An arginine juts from a helical face rich in small residues on the target, a hemerythrin-like domain-containing protein from Alphaproteobacteria. The binder is a 74-residue helical minibinder. All structures and binding effects here are computed, not measured.

Target sequence: MELPIMRRIVPQLKHDHAELKAVLEEVRRQGIGTTGGRQTLLAARALFVDHIRREDEEFYPDYRRLARQDPLRAATADQFSQEMVALGGQILAFFDKYKDGGSGIEFAVDFGRMSALLQSRWHKEEAILYARYEEMAMRSAA

Starting binder: SREEFAEILEALLRRFRGAYDDDDDFDDDSDDDDDELAQIRNVLEALYEYWQQQPGDSDSAREFLRLVIRALLR

Here is the predicted structure of the unmutated complex.
């Protein structure tokens, strides 16, 4: 009997963060002046898009369903989602800017800034948004 | 020289890493400064990685110093 599968969305999202972090570190190490580095950048972009789609299509709808009777928790999802629209646009613009190469110095500066923004966002997601989801999911499973 | 520049950059990286890797909880109330420090740290790490892949010369080291200064002052 397969009962616990629907509550694995948070572990999957955390795994996505770890995988993206590792792939982005590999992009930094290879640089965009090599074919391998540009291929790794494209892989990171695909992983980022898949991660965002998983949040938008699986996580947020379920979070909002669980938060129907809790306006403060519902507002949290709205705030996080709104902020991710802007950040996601910046991240996709970064990937597209360097997909065919570019200045290594400009890449290092842009990469450092974007990776810090992502790490900060992922920390907030895990400490606040995902934790609240798990609380609500546990209460409704009674 | 190239080795002197690398030592300076590594020292800067250690200082910024120490600010975030320690569980030392110095009471700095500036949240914007914490985000800026994280961005500066990551920029320095990326610049250090790029610099290690370049042929050494004094013009390259000068250009890296200019970028580091601009990143820290932004």
């Amino acid at each position: 009997m397969e009962l616990p599968i629907m509550r694995r969305i948070v572990p999957q999202l955390k795994h996505d963060h770890a995988e993206l972090k590792a792939v982005l570190e590999e992009v930094r190490r290879q640089g965009i002046g090599t074919t391998g580095g540009r291929q790794t950048l494209l892989a990171a972009r695909a992983l980022f898009v898949d991660h965002i789609r998983r949040e938008d299509e699986e996580f947020y709808p379920d979070y909002r369903r669980l938060a129907r009777q809790d306006p403060l928790r519902a507002a949290t999802a709205d705030q996080f989602s709104q902020e991710m629209v802007a950040l996601g646009g910046q991240i996709l613009a970064f990937f597209d800017k360097y997909k065919d190469g570019g200045s290594g110095i400009e890449f290092a500066v842009d990469f450092g800034r974007m990776s810090a923004l992502l790490q900060s966002r992922w920390h907030k997601e895990e400490a606040i948004l995902y934790a609240r989801y798990e609380e609500m999911a546990m209460r409704s499973a009674a | 020289s190239r080795e002197e520049f690398a030592e300076i950059l590594e020292a800067l990286l250690r200082r910024f890493r120490g600010a975030y890797d320690d569980d030392d909880d110095f009471d700095d109330d500036s949240d914007d400064d914490d985000d800026e420090l994280a961005q500066i740290r990551n920029v320095l790490e990326a610049l250090y990685e790029y610099w290690q892949q370049q042929p050494g010369d004094s013009d390259s080291a000068r250009e890296f110093l200019r970028l580091v200064i601009r990143a820290l002052l932004r």

Each design adds substitutions to the running best and is compared with it. At first that is the starting binder, which has no reliably predicted position on the target.

## Design 1: R41L, L47F, Y50S

Binder Arg41, Leu47 and Tyr50 lie in helix 2, with no contacts yet assignable. Grafting R41L, L47F and Y50S onto the running best loosens its predicted grip on the target. Placement remains uncertain, so contacts cannot explain why.

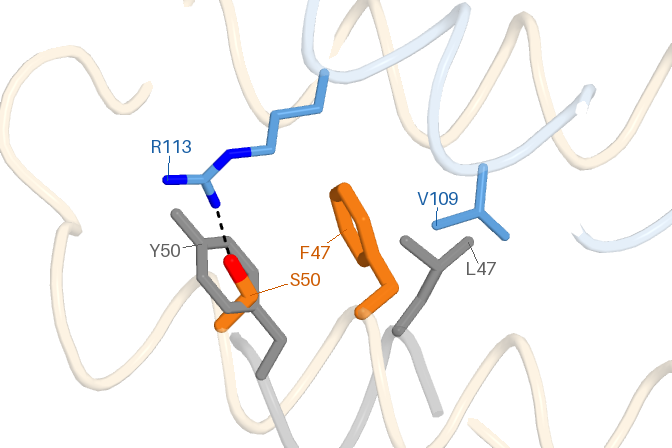
L47F and Y50S near target Val109 and Arg113, with the old binder overlaid on the new pose, old side chains gray, new ones orange and target residues blue. Only one of the repeated predictions is pictured each time, with dashes for its possible hydrogen bonds; some don't hold up in repeat predictions, and the text doesn't count them.

## Design 2: N42A, E45P, Y50F

Binder Asn42, Glu45 and Tyr50 share that helix and likewise lack defined partners. Under N42A, E45P and Y50F, predicted binding is worse. No dependable pose emerges, though a mid-helix proline may disrupt the backbone.

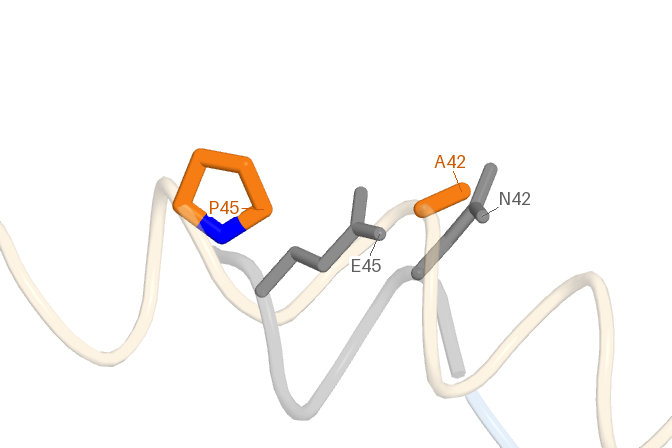
N42A and E45P, with the old binder overlaid on the new pose and no target residue near enough to draw.

## Design 3: D29P, A38L, Q39E

Binder Asp29 sits in a loop, and Ala38 and Gln39 in helix 2, all without known contacts. When it comes to D29P, A38L and Q39E, modelled binding gets better, and all three are carried forward.

A defined pose appears. Binder Leu38 rests on target Ala116, Gln119 and Ser120, while Glu39 forms a salt bridge with target Arg113. Pro29 makes no lasting contact. Added nonpolar surface beside a charge pair plausibly anchors the helix, although no substitution is tested alone.

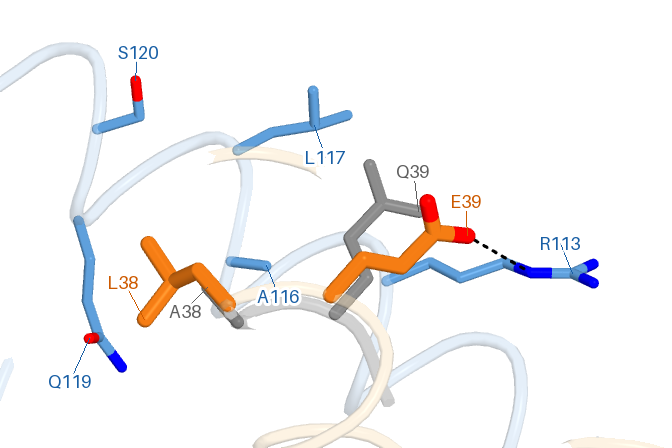
Q39E and A38L with target Arg113, Ala116, Leu117, Gln119 and Ser120.

## Design 4: S30G, E45R

Binder Ser30, in a loop, has no steady partner, and Glu45 grazes target Arg28. Adding S30G and E45R leaves the predicted grip about unchanged, and neither is kept. Arg45 lies against target Arg28, where like charges may offset the extra packing. Binder Leu38, Asn42 and Val43 also lose some contact.

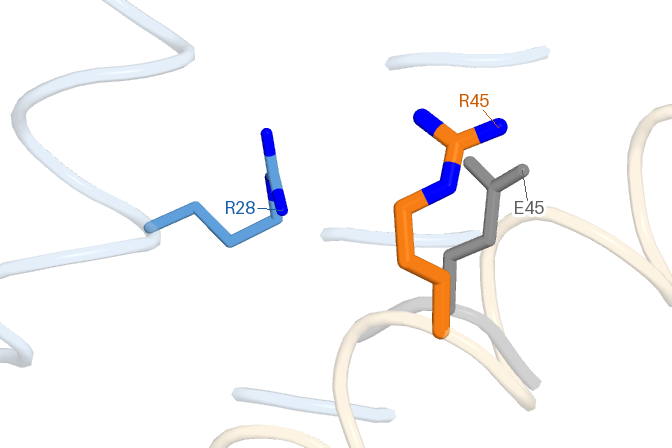
E45R beside target Arg28.

## Design 5: E39D, E45K

Binder Glu39 pairs with target Arg113, and Glu45 brushes target Arg28. Under E39D and E45K, computed binding is far worse. The pose becomes uncertain. Aspartate may be too short to preserve the salt bridge, and lysine may repel target Arg28, though arginine at 45 is tolerated in design 4.

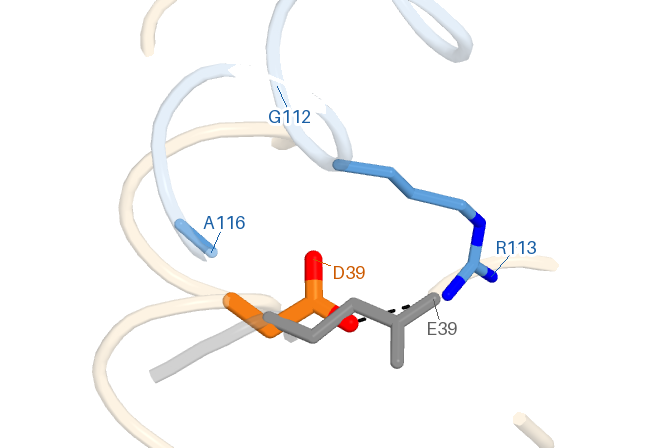
E39D with target Gly112, Arg113 and Ala116.

## Design 6: D24R, N42Y, E49Q

Binder Asn42 sits on target Gly112, Ser115 and Ala116, hydrogen-bonding to Ser115 and Gln119. Further along helix 2, Glu49 meets target Arg28 and Arg29, while loop residue Asp24 has no stable contact. With D24R, N42Y and E49Q, predicted binding stays about where it was, and the running best stands.

Tyr42 trades hydrogen bonds for packing on target Gln119. Gln49 loses target Arg29, and binder Leu47 loses target Ala108, so gains and losses may cancel.

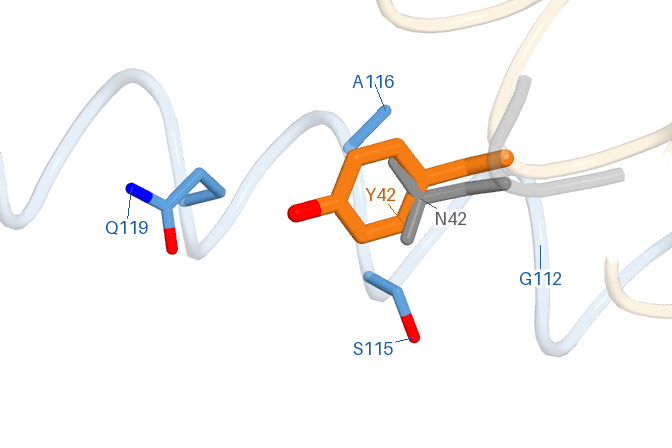
N42Y with target Gly112, Ser115, Ala116 and Gln119.

## Design 7: R41Y, L47W, Q53D

In binder helix 2, Arg41 skims target Gln119, Leu47 contacts target Ala108 and Val109, and Gln53 hydrogen-bonds to the backbone of target Arg29. Grafting on R41Y, L47W and Q53D greatly loosens the modelled grip. No reliable pose remains. Tryptophan may be too bulky here, and aspartate cannot donate a hydrogen bond as glutamine can.

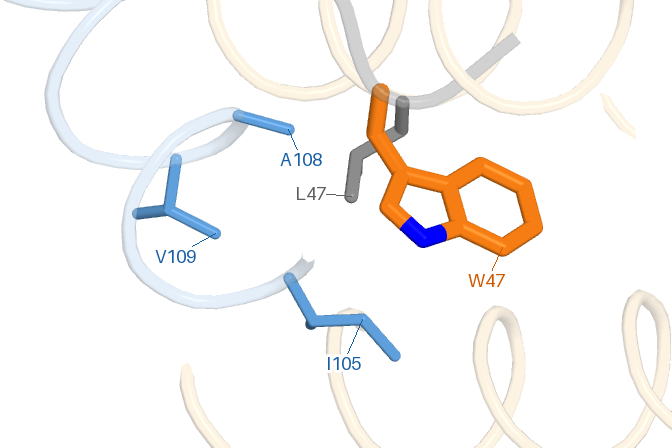
L47W with target Ile105, Ala108 and Val109.

## Design 8: G18R, A46S

Binder Gly18, in helix 1, has no steady contact, while Ala46, in helix 2, touches target Ala108. Under G18R and A46S, predicted binding is better, and both are kept. Ser46 preserves the packing and adds a hydrogen bond to the backbone of target Ala108. A small hydroxyl probably suits this close approach, though Arg18 could contribute without touching the target.

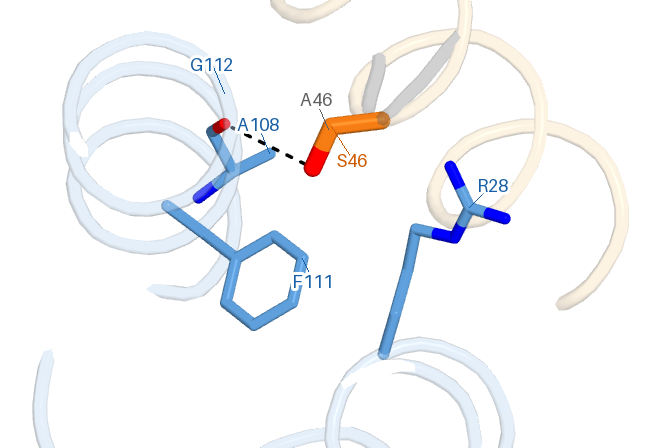
A46S with target Arg28, Ala108, Phe111 and Gly112.

## Design 9: S1I, E45L, Y50A

Binder Ser1, at the chain's tip, grazes target Ile105, Glu45 grazes target Arg28, and Tyr50 covers target Gly104 and Ile105. When it comes to S1I, E45L and Y50A, computed binding gets worse. Ala50 scarcely reaches target Gly104 and Ala108, Ile1 has no stable partner, and Leu45 stays marginal. Losing the ring's packing is the likeliest cause.

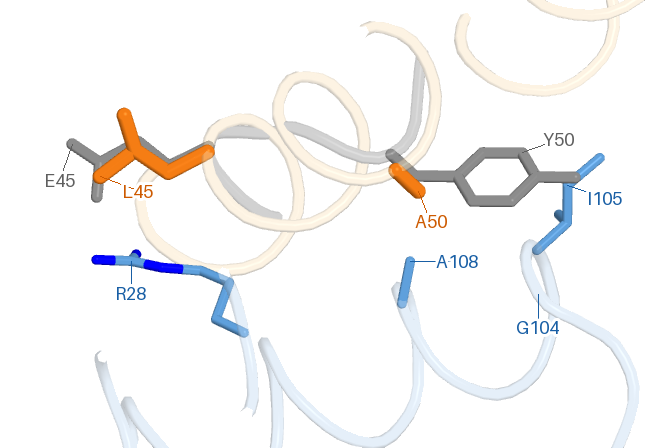
Y50A and E45L with target Arg28, Gly104, Ile105 and Ala108.

## Design 10: L9V, R41L, N42Y

Binder Leu9, in helix 1, and Arg41 now lack steady contacts. Asn42 lies on target Gly112, Ser115 and Ala116 and hydrogen-bonds to Gln119. Grafting L9V, R41L and N42Y onto the running best improves its predicted grip, and all are carried forward.

Tyr42 spreads over that same patch, where small target side chains plausibly leave room for a ring. Binder Leu47 and Tyr50 gain contact with target Val109 and Ala108 respectively, while Leu38 loses target Gln119. Design 6 includes N42Y without a net gain, so the background or the accompanying substitutions probably matter too.

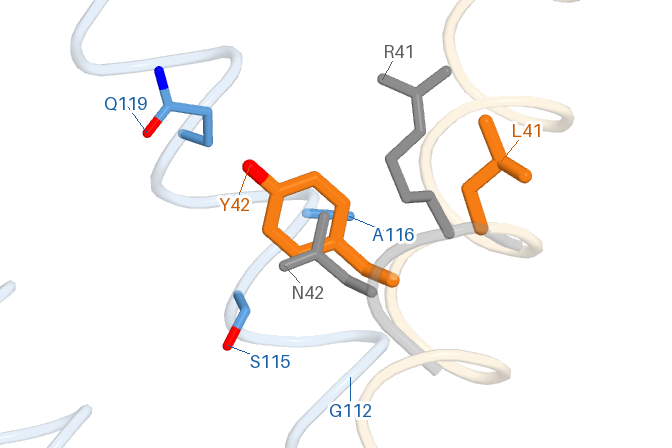
N42Y and R41L with target Gly112, Ser115, Ala116 and Gln119.

## Design 11: E49Q, D59E

Binder Glu49 leans on target Arg28, and Asp59, in helix 3, has no regular partner. Under E49Q and D59E, modelled binding is essentially unaffected, and neither is kept. Gln49 still reaches target Arg28, perhaps because it matches glutamate's length, while binder Ser46 loses its packing on target Ala108.

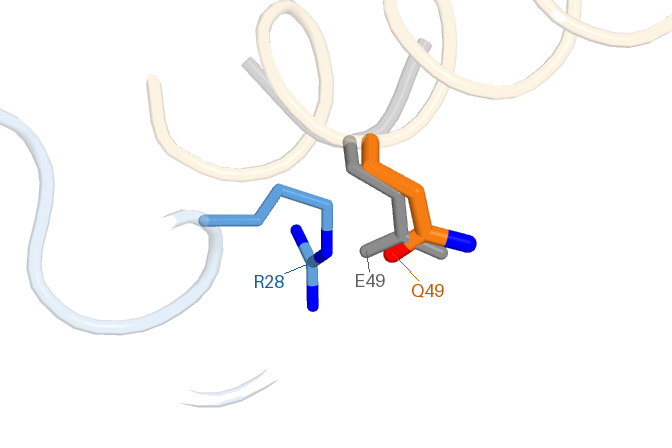
E49Q beside target Arg28.

## Design 12: L47A, Q54H

Binder Leu47 touches target Val109, and loop residue Gln54 makes no lasting contact. With L47A and Q54H, predicted binding gets better, and this becomes the running best.

Ala47 only brushes target Ile105 and Ala108, and His54 finds no partner. Elsewhere, binder Asp35 gains a salt bridge with target Lys124, Leu38 regains target Gln119, and Ser60 meets target Ile105. Binder Arg15 moves away from the like-charged target Arg113, although Tyr50 loses target Ala108. Less bulk at 47 may let the whole helix settle.

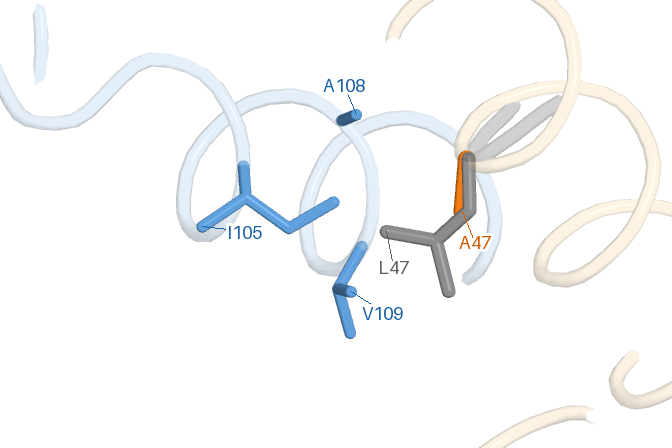
L47A with target Ile105, Ala108 and Val109.

## Design 13: A47N, E49F, Y50I

Binder Ala47 skims target Ile105 and Ala108, Glu49 now forms a salt bridge with target Arg28, and Tyr50 covers target Gly104 and Ile105. Adding A47N, E49F and Y50I sharply loosens the computed grip. The binder can no longer be placed reliably. Removing the charge pair and crowding a polar amide against nonpolar residues are both possible causes.

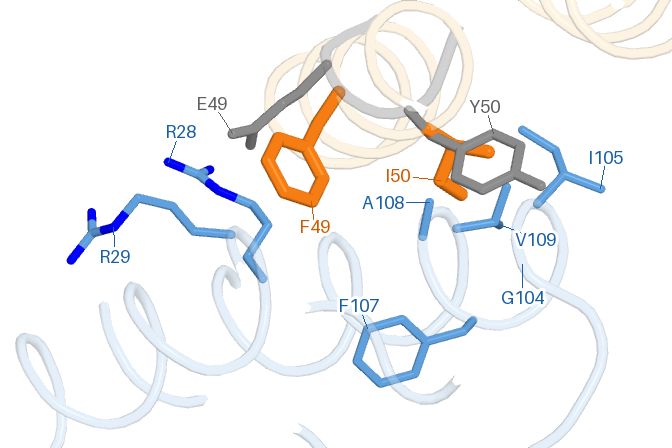
Y50I and E49F overlaid on the earlier pose, near target Arg28, Arg29, Gly104, Ile105 and Ala108.

## Design 14: L38W, E49D

Binder Leu38 rests on target Ala116, Gln119 and Ser120, and Glu49 both packs and pairs with target Arg28. Under L38W and E49D, predicted binding is worse. Trp38 touches the same residues as leucine, Asp49 keeps the salt bridge without the packing, and binder Asp35 loses target Lys124. The shorter acid, or a shift caused by the large ring, may be responsible.

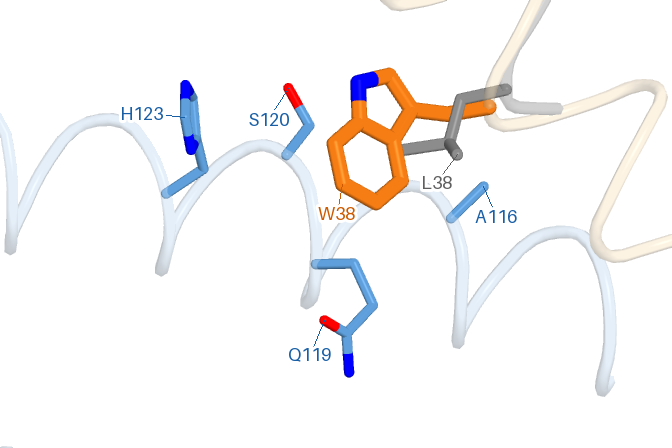
L38W with target Ala116, Gln119, Ser120 and His123.

## Design 15: Y42L, Y50V, S60I

Binder Tyr42 spans target Gly112, Ser115, Ala116 and Gln119. Tyr50 covers target Gly104 and Ile105, and Ser60, in helix 3, also meets that isoleucine. When it comes to Y42L, Y50V and S60I, modelled binding stays roughly level, and none is kept.

Leu42 loses target Gln119, but Val50 and Ile60 retain their partners. Binder Leu67 gains target Val109 as Asp35 loses its salt bridge. Aliphatic packing can apparently stand in for the rings in this combination.

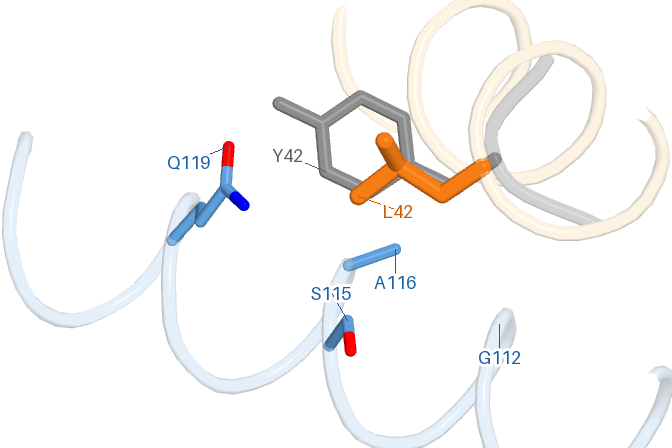
Y42L with target Gly112, Ser115, Ala116 and Gln119.

## Design 16: Y42L, Y50A, V68A

Binder Tyr42 and Tyr50 start from those same contacts, and Val68, in helix 3, has no steady target partner. Grafting on Y42L, Y50A and V68A greatly weakens the predicted grip. Leu42 sits as in design 15, but Ala50 hardly reaches the target and binder Ser60 loses target Ile105. Uncovering that isoleucine probably hurts, and Ala68 may also weaken the binder's own fold.

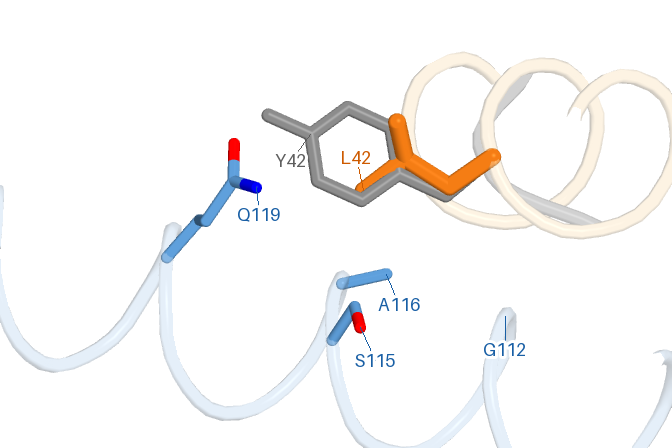
Y42L beside target Gly112, Ser115, Ala116 and Gln119.

## Design 17: P29G, L38F, S46D

Binder Pro29 grazes target Lys124 and Ile128, Leu38 lies on target Ala116, Gln119 and Ser120, and Ser46 bonds to the backbone of target Ala108. Under P29G, L38F and S46D, computed binding is far worse. No clear pose survives. Burying a charge at 46 is a plausible cause, as are extra bulk at 38 and a floppier loop.

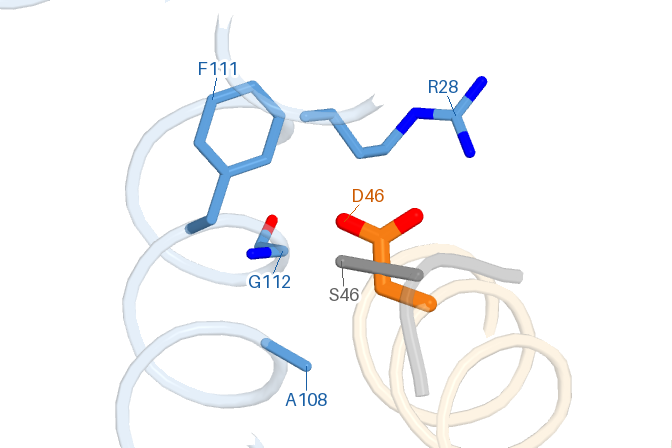
S46D with target Arg28, Ala108, Phe111 and Gly112.

## The overall best

Design 12 is the overall best, with far better predicted binding than the start. It carries L9V, G18R, D29P, A38L, Q39E, R41L, N42Y, A46S, L47A and Q54H.

Final binder: SREEFAEIVEALLRRFRRAYDDDDDFDDPSDDDDDELLEILYVLESAYEYWQQHPGDSDSAREFLRLVIRALLR

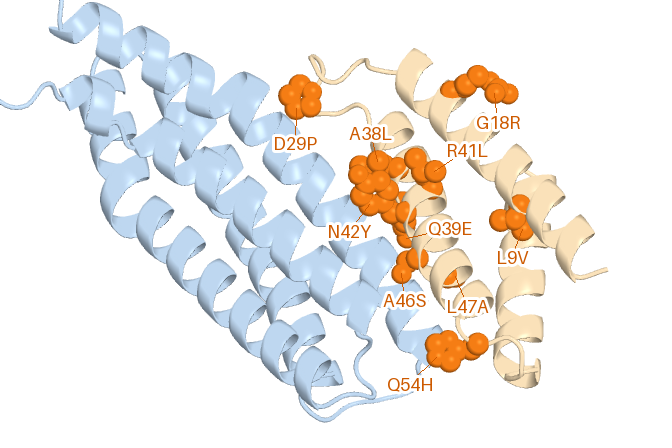
The final complex, with the target pale blue, the binder pale orange and side chains that differ from the start as orange spheres.

## What this target wants

The predictions favor binder helix 2 lying along the target, with acids facing its basic residues: Asp35 to target Lys124, Glu39 to target Arg113 and Glu49 to target Arg28. Glutamine is also tolerated at 49.

Among these charge pairs, they favor side chains sized to the surface. Binder Leu38 and Tyr42 cover the patch around target Ala116, and Val43 meets target Val109, Gly112 and Arg113. Small residues suit the approach to target Ala108, with a hydrogen-bonding serine at 46 and alanine at 47. Binder Tyr50, Ser60 and Glu63 cover target Ile105. Leu42, Val50 and Ile60 together are a comparable alternative.

The predictions argue against alanine at binder position 50, aspartate at 39, 46 or 49, large aromatics at 38 or 47, and proline within helix 2. Each appears only alongside other substitutions, so these cautions remain inferences.